# Fitting a minibinder to an oily patch ringed by arginines

This site poses a mixed chemical problem. Phenylalanines, prolines and a valine form a surface that hydrophobic side chains can shield from water, but charged arginines lie right beside it. A binder has to accommodate both.

The target is the middle component of a three-component ABC system from Micromonospora, possibly just one domain of it: MTRFAERLPEVAALLNPAFTARVLFESARGFSDGDDDPMPFPLAFLTLPLVLHEETRQALPRDRRKRFAAWVSENPWIVATFPARAPEMVELTREGLRFALRTGMLRVTSEGGLQIGRVPRPLSAAQGADVAACVRAARIVGMWFRTTDIATAFALLGVRP

The starting design is a 77-residue minibinder: ESLFLLFLEDFDDPRDLVAMLLGGDDDEDGEFDIDKMTEEEFSKIVSKMLAITGLPKEEQEEILEKLVKKFRKIKKQ

The predicted pose of the binder on its target:
């Protein structure tokens, strides 16, 4: 029995590069916090594993003042599962990033940051509640990354850049 | 295991990495020509990307050397 085949054809259809590019864009947008500050490139590898995992996404705080380190300490099961999940999603991040760069949603700066560029179209009701929830989650994650240094973010999640 | 190394391992031609990162969007008539990239330009770009990872310098150098070897192989065919 291949438990791996249960990674789920209908969920896989939502993981197309256009959607994952949007998620990466929204994390960089959250990081910029209206200041056009580019998100350091390595943080992209944390975004999809945090946002696209339903249980992690549902645990995100409603209070935007909650600090990343505090949230991780309150949800230790995240650290227990994240190190296995993040490596498996690197390919999704690469293809989403490729799409975002090709369409101009993101640019890589000379300093290695992801700068937001062309703003994608607003979400429509036809795209569904899960898409909207992922966009919201991506913005929260990006905002956390703005106030958390790179080494700390990776250490908190138990992974290496 | 380095997430950045996993990201890099699937590029058969390391110039595609640089083209993806610096090639501009599809609507721009960019000045970037991947076929004209020198080894020095490639190394400089990749070194900058590695530096922001925060990985130990020795590990950064190992990854860079792997990519430069791939670059040389592609240039010689």
């Amino acid at each position: 029995m291949t438990r791996f085949a249960e990674r789920l054809p209908e969920v896989a259809a939502l993981l197309n590069p256009a959607f994952t590019a949007r998620v990466l864009f929204e994390s960089a947008r959250g990081f910029s916090d209206g200041d056009d500050d580019p998100m350091p490139f390595p943080l992209a590898f944390l975004t999809l594993p945090l946002v696209l995992h339903e249980e992690t996404r549902q645990a995100l705080p409603r209070d935007r003042r909650k600090r990343f380190a505090a949230w991780v300490s309150e949800n230790p099961w995240i650290v227990a599962t994240f190190p296995a999940r993040a490596p498996e999603m690197v390919e999704l991040t690469r293809e989403g990033l490729r799409f975002a760069l090709r369409t101009g949603m993101l640019r890589v700066t000379s300093e290695g940051g992801l700068q937001i560029g062309r703003v994608p179209r607003p979400l429509s009701a036809a795209q569904g509640a899960d898409v909207a929830a992922c966009v919201r989650a991506a913005r929260i994650v990006g905002m956390w990354f703005r106030t958390t240094d790179i080494a700390t973010a990776f250490a908190l999640l138990g992974v290496r850049p | 295991e380095s997430l950045f190394l996993l990201f890099l391992e699937d590029f058969d031609d390391p110039r595609d990495l640089v083209a993806m990162l610096l090639g501009g969007d599809d609507d721009e008539d960019g000045e970037f020509d991947i076929d004209k990239m020198t080894e020095e330009e490639f190394s400089k770009i990749v070194s900058k990307m590695l530096a922001i990872t925060g990985l130990p310098k020795e590990e950064q150098e190992e990854i860079l050397e792997k990519l430069v070897k791939k670059f040389r192989k592609i240039k010689k065919q």

All structures and binding outcomes here are computed, not measured.

The binder's first helix lays L3, F4, L6 and F7 across a patch that includes target F41, F45, P87 and V90. Binder D10 pairs with target R94, while helices 2 and 3 add contacts alongside. Each mutant is built on the running best, initially this design, and compared with it.

## L3->I + L5->K + K48->R

With L3->I + L5->K + K48->R, the predicted verdict for binding is improvement. In helix 1, branched I3 keeps leucine's contacts with target F45, A86, P87, V90 and V159 and adds packing on P161. K5, like the leucine it replaces, only grazes target P161. In helix 3, R48 forms a new hydrogen bond to the backbone of target S110. Either gain could matter, and all three substitutions carry forward.

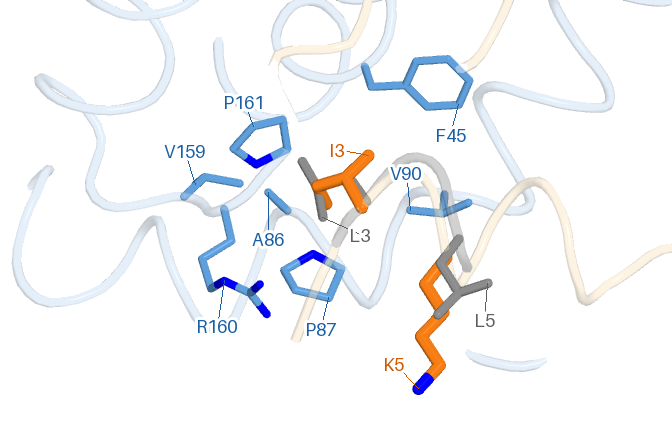
L3->I and L5->K near target F45, V90 and P161, with old side chains gray, new ones orange and target residues blue. Each close-up shows one of several predicted models, with close polar atoms joined by dashes; only those that persist from model to model count as bonds in the text.

## L6->K + A19->F + M20->L

The binder bearing L6->K + A19->F + M20->L is predicted to engage the target far less tightly than the running best. K6 still lies against target P87 and V90, but brings charge to a nonpolar surface, a plausible cost. In helix 2, F19 makes no lasting contact, and L20 extends from target R98 to L97 and L101. Binder D25 loses its salt bridge to target R118.

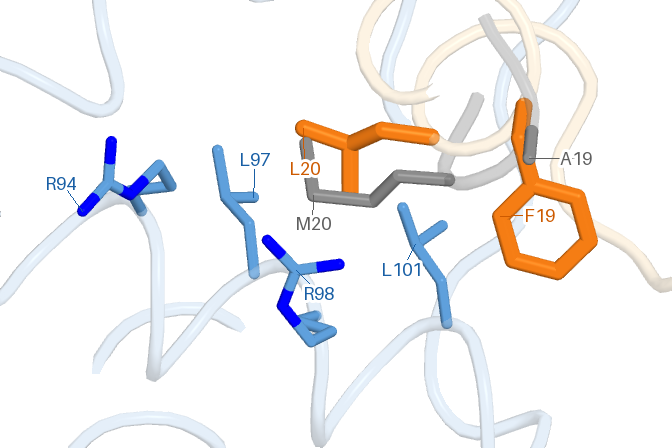
M20->L and A19->F, with target R94, L97, R98 and L101.

## L6->K + D10->Q + M20->L

In silico, the affinity of the L6->K + D10->Q + M20->L variant declines. Neutral Q10, in the loop after helix 1, keeps a hydrogen bond to target R94 but gives up the salt bridge. L20 adds target L101, and binder D25 again loses target R118. Both setbacks share K6 and L20, though neither is isolated.

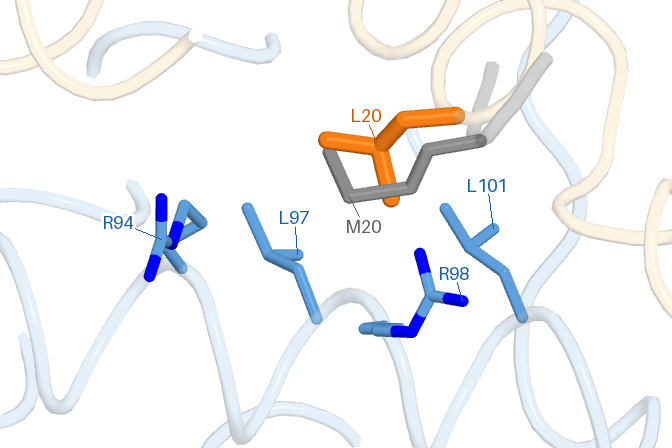
M20->L beside target R94, L97, R98 and L101.

## I3->L + L6->K + M49->F

With I3->L + L6->K + M49->F present, the binder's modelled hold loosens. L3 gives up packing on target P161, while F49 in helix 3 meets target F41 just as methionine does. K6 recurs, strengthening the suspicion that charge sits poorly on target P87 and V90.

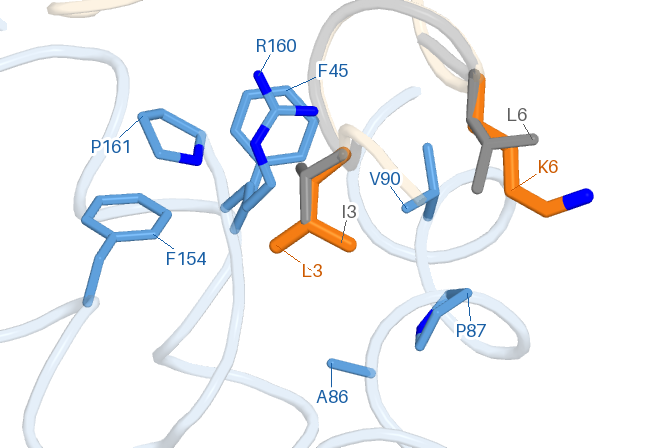
I3->L and L6->K near target F45, P87, V90 and P161.

## F7->M + D10->T + R48->F

If F7->M + D10->T + R48->F is introduced, the forecast is severe impairment. No reliable pose emerges, so the new contacts are unknown. The mutant sacrifices a ring against target F41 and F45, the acid paired with R94, and the side chain that bonds to S110.

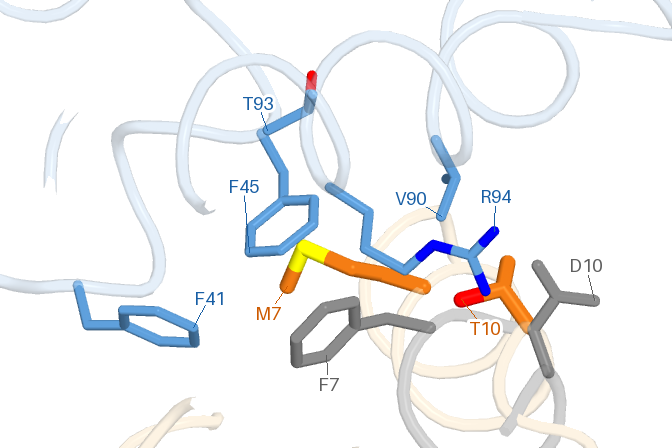
F7->M and D10->T overlaid on the earlier design's pose, near target F41, F45 and R94.

## I3->F + F4->W + T53->W

The binder bearing I3->F + F4->W + T53->W is expected to bind far less tightly, and its placement is uncertain. I3 and F4 already nestle against target F45 and P161, and T53 in helix 3 brushes P161 too. Enlarging all three may overcrowd this corner.

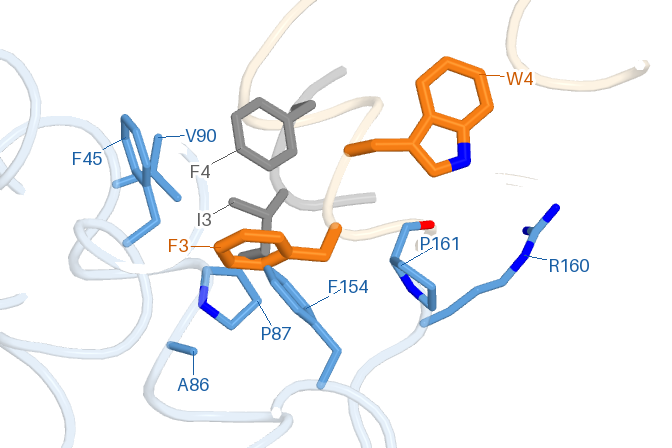
I3->F and F4->W near target F45, F154 and P161.

## F7->H + D10->N + D26->E

Computed affinity falls sharply for F7->H + D10->N + D26->E, with no trustworthy pose. Histidine is a more polar partner for target F41 and F45, and asparagine cannot form a salt bridge with R94. E26 keeps the charge that pairs this loop position with target R102, making it the mildest change chemically.

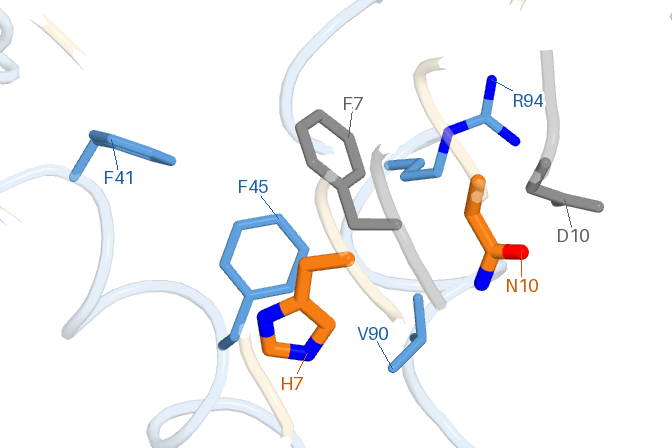
F7->H and D10->N beside target F41, F45, V90 and R94.

## L21->E + D25->T + D27->I

Given L21->E + D25->T + D27->I, the predicted grip loosens greatly, leaving the binding mode unresolved. Charge replaces the helix 2 leucine that rests on target F41, and the loop loses both aspartates paired with target R118. Either mismatch could be responsible.

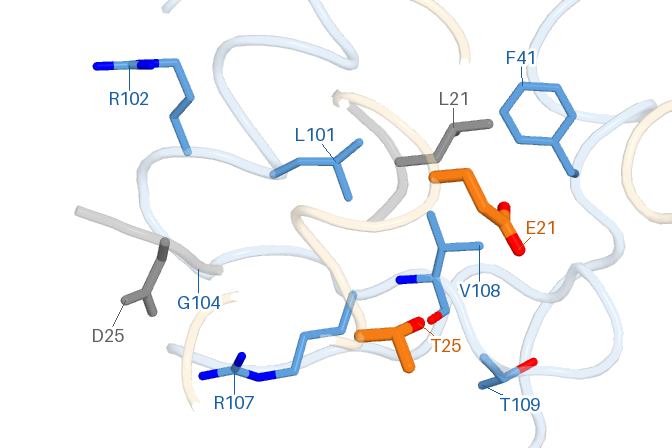
D25->T and L21->E overlaid on the earlier design's pose, near target F41, R102 and R107.

## F4->L + D25->E + E59->K

For F4->L + D25->E + E59->K, the modelled verdict is major impairment. L4 retains phenylalanine's partners, target F41, P42, F45 and P161, though with a smaller surface. E25 switches from target R118 to R107, and binder D26 lets go of target R102. In helix 4, K59 loses the salt bridge to target R160, as a charge reversal would suggest.

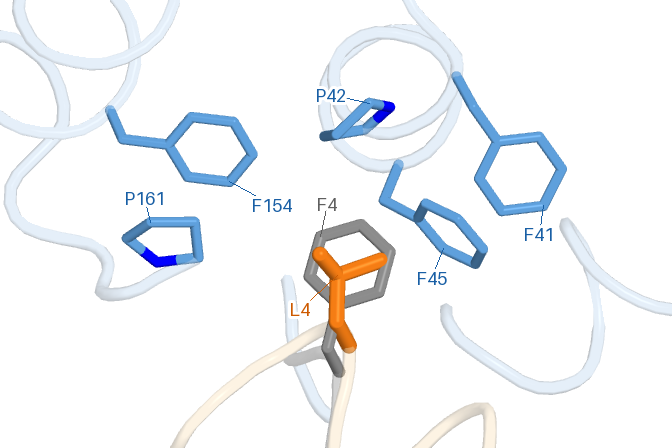
F4->L among target F41, P42, F45, F154 and P161.

## A19->F + M49->F + I52->M

The binder bearing A19->F + M49->F + I52->M is predicted to engage the target more tightly than the running best. F49 now covers target P42 as well as F41, and the longer, flexible M52 adds target P40 to P42 and G112. F19 stays off the interface. Broader hydrophobic coverage by helix 3 may explain the gain, although binder F4 slips off target F41.

F19 and F49 have each appeared in a poorer mutant, a reminder that one substitution cannot be judged from a single combination. All three carry forward.

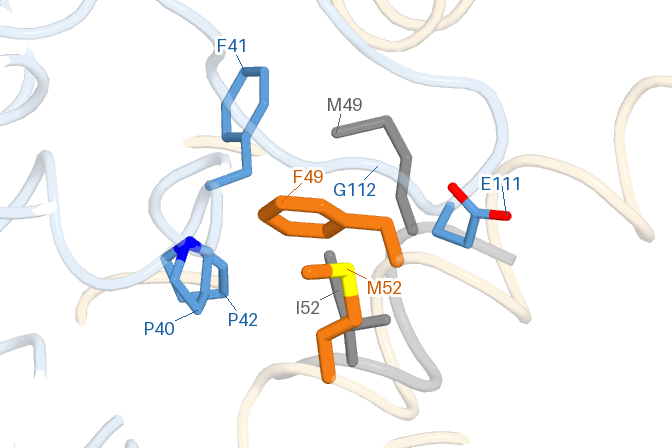
I52->M and M49->F beside target P40, F41, P42 and G112.

## E1->I + M20->E + R48->E

In silico, affinity plunges with E1->I + M20->E + R48->E, and no dependable pose appears. E1 and R48 only skim the target in the running best, whereas M20 lies against target R94 and R98. Glutamate complements their charge but may replace methionine's packing poorly.

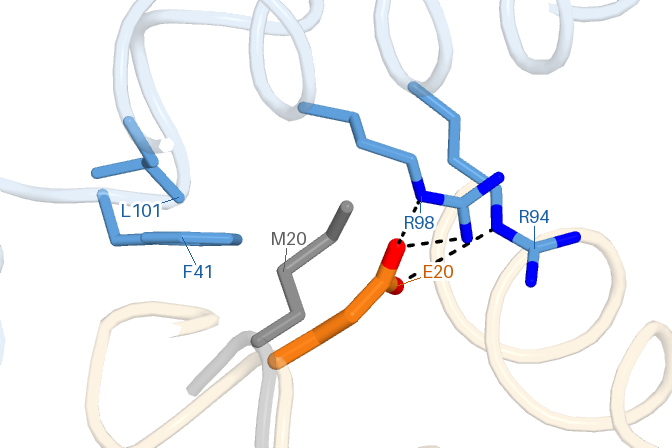
M20->E near target F41, R94, R98 and L101.

## F4->V + L22->Q + E59->W

Once F4->V + L22->Q + E59->W is in place, the computed hold weakens drastically and the pose is doubtful. Valine is probably too short to span target P42, F45, F154 and P161 as F4 does. W59 removes the acid facing target R160, while L22 has only a glancing contact with target V108 to lose.

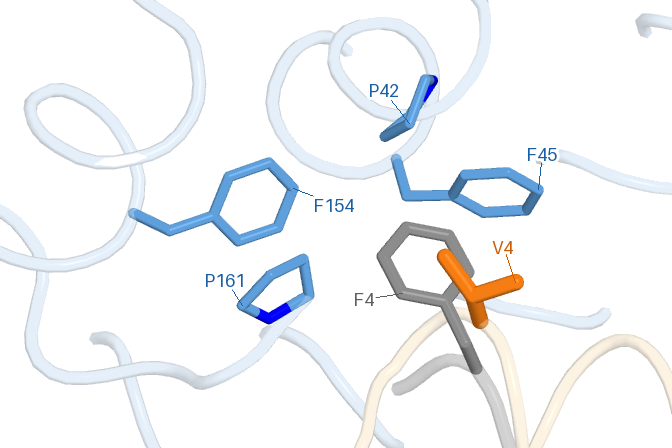
F4->V with target P42, F45, F154 and P161.

## E1->S + K5->P + F7->L

If E1->S + K5->P + F7->L is introduced, the prediction is heavy impairment, without a credible pose. Positions 1 and 5 hardly meet the target, but proline may distort helix 1. Leucine also removes the ring lying against target F41 and F45.

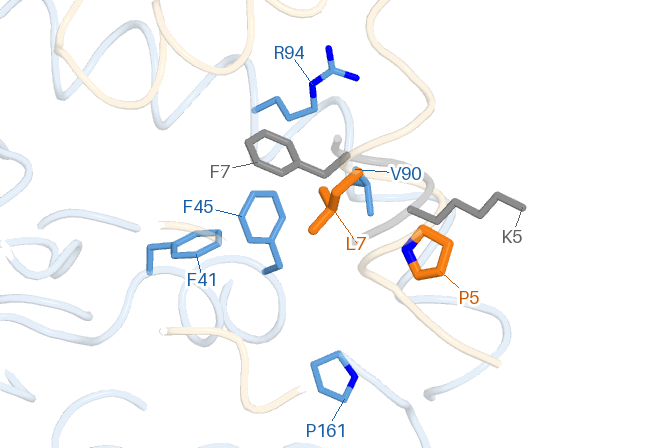
F7->L and K5->P near target F41, F45, R94 and P161.

## E1->S + I3->K + E59->R

The binder bearing E1->S + I3->K + E59->R is modelled as binding far less tightly, with no settled placement. Lysine would put charge into isoleucine's hydrophobic seat among target F45, V90, F154 and V159. R59 would confront target R160 with like charge.

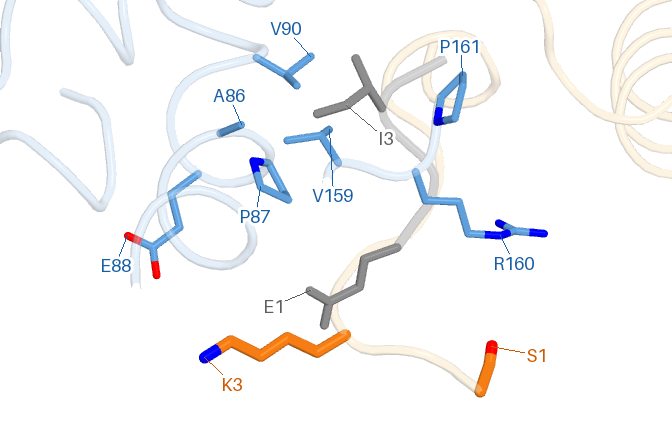
I3->K and E1->S overlaid on the earlier design's pose, near target P87, V90 and V159.

## F7->W + F11->V + M20->E

Calculated affinity drops steeply for F7->W + F11->V + M20->E. W7 keeps phenylalanine's partners and adds target V90, but binder L6 loses V90 and I3 loses target F154, perhaps displaced by the larger ring. Small V11 scarcely reaches target R94, on which F11 rests. E20 gains a salt bridge to target R98 while leaving R94. New contacts alone do not ensure a better prediction.

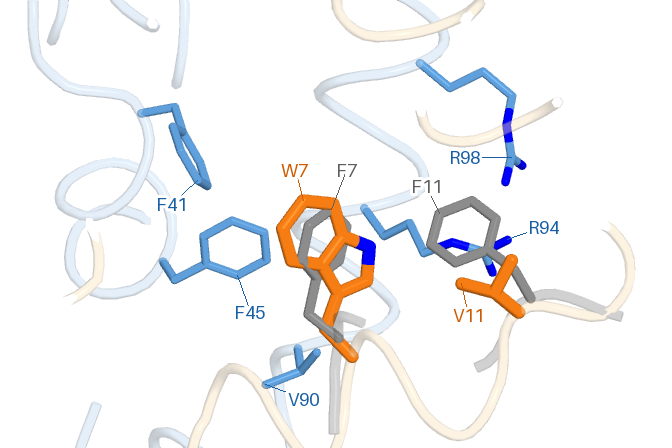
F7->W and F11->V beside target F41, F45, V90 and R94.

## F4->W + K5->R + F7->N

With F4->W + K5->R + F7->N present, the expected hold slackens dramatically and the pose cannot be trusted. R5 is a conservative change at the interface's edge. The likelier culprits are extra bulk at position 4 and a small polar amide facing target F41 and F45.

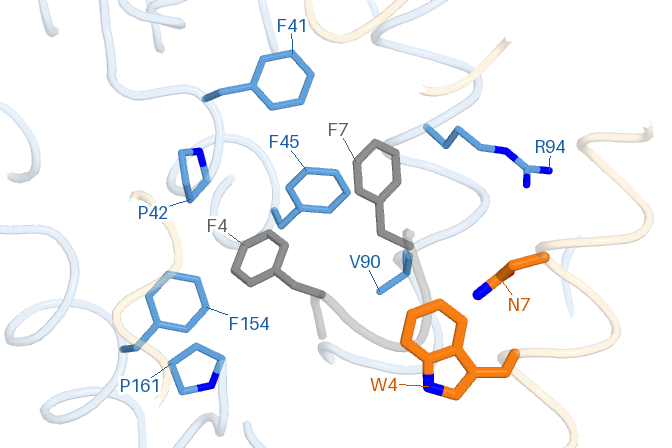
F4->W and F7->N overlaid on the earlier design's pose, near target F41, F45 and F154.

## I3->V + K5->E + F49->M

For I3->V + K5->E + F49->M, the computed verdict is marked impairment. Shorter V3 loses target A86 and F154, though it picks up P161. M49 no longer holds target F41 or P42, and E5 remains peripheral. Thinner packing from both helices is a reasonable explanation.

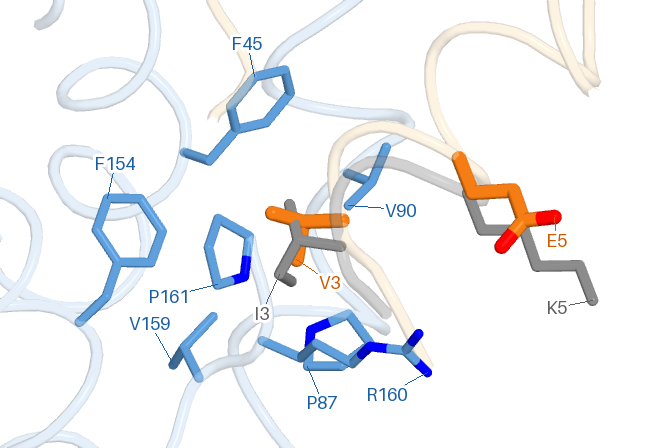
I3->V and K5->E near target F45, V90, F154 and P161.

## E1->M + F7->Y + R48->L

The binder bearing E1->M + F7->Y + R48->L is predicted to engage far less tightly, and no convincing pose results. Since E1 and R48 make only faint contacts, suspicion falls on tyrosine's hydroxyl, which may fit poorly near target F41 and F45. Effects of the other two substitutions remain possible.

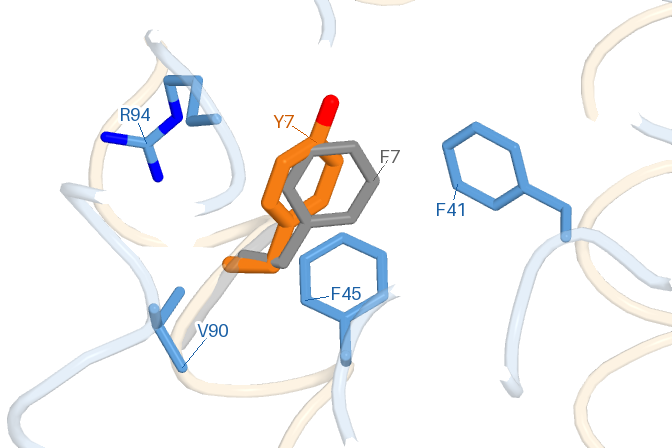
F7->Y beside target F41, F45, V90 and R94.

## What this target wants

The best design overall carries L3->I + L5->K + A19->F + K48->R + M49->F + I52->M. Its predicted binding is far better than the start's, with a confidently modelled interface.

Its sequence is: ESIFKLFLEDFDDPRDLVFMLLGGDDDEDGEFDIDKMTEEEFSKIVSRFLAMTGLPKEEQEEILEKLVKKFRKIKKQ

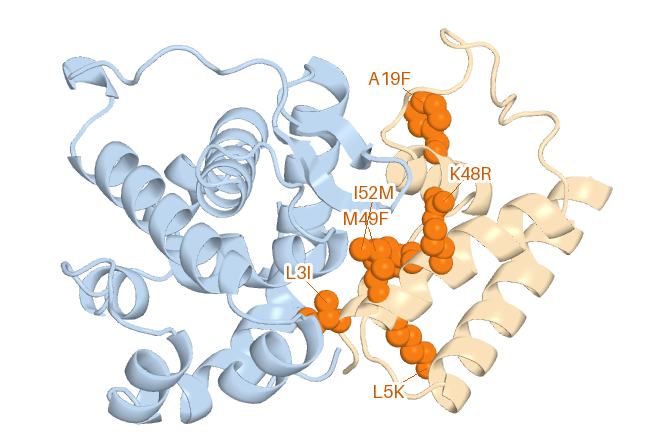
The whole final complex, with the target pale blue, the binder pale orange and side chains that differ from the start as orange spheres.

Because substitutions always come in groups, preferences at single positions are inferences. The predictions favor a closely fitted hydrophobic face on binder helix 1: isoleucine at 3, phenylalanine at 4 and 7, and leucine at 6. These cover target F41, F45, P87, V90 and F154, while the backbone at 3 and 4 hydrogen-bonds to the target's C-terminal end.

Around that core, the models favor binder F49 and M52 over target P40, F41 and P42, with L21 also on F41. The target's arginines take two kinds of partner: binder F11 and M20 supply nonpolar packing, while D10 and E59 supply negative charge for target R94 and R160.

The predictions argue against adding charge at binder positions 3, 6, 20 or 21, removing the acids at 10 and 59, or putting proline in helix 1. Above all, they favor keeping F4 and F7, since every mutant that replaces either fares far worse, whether the newcomer is smaller, larger or more polar.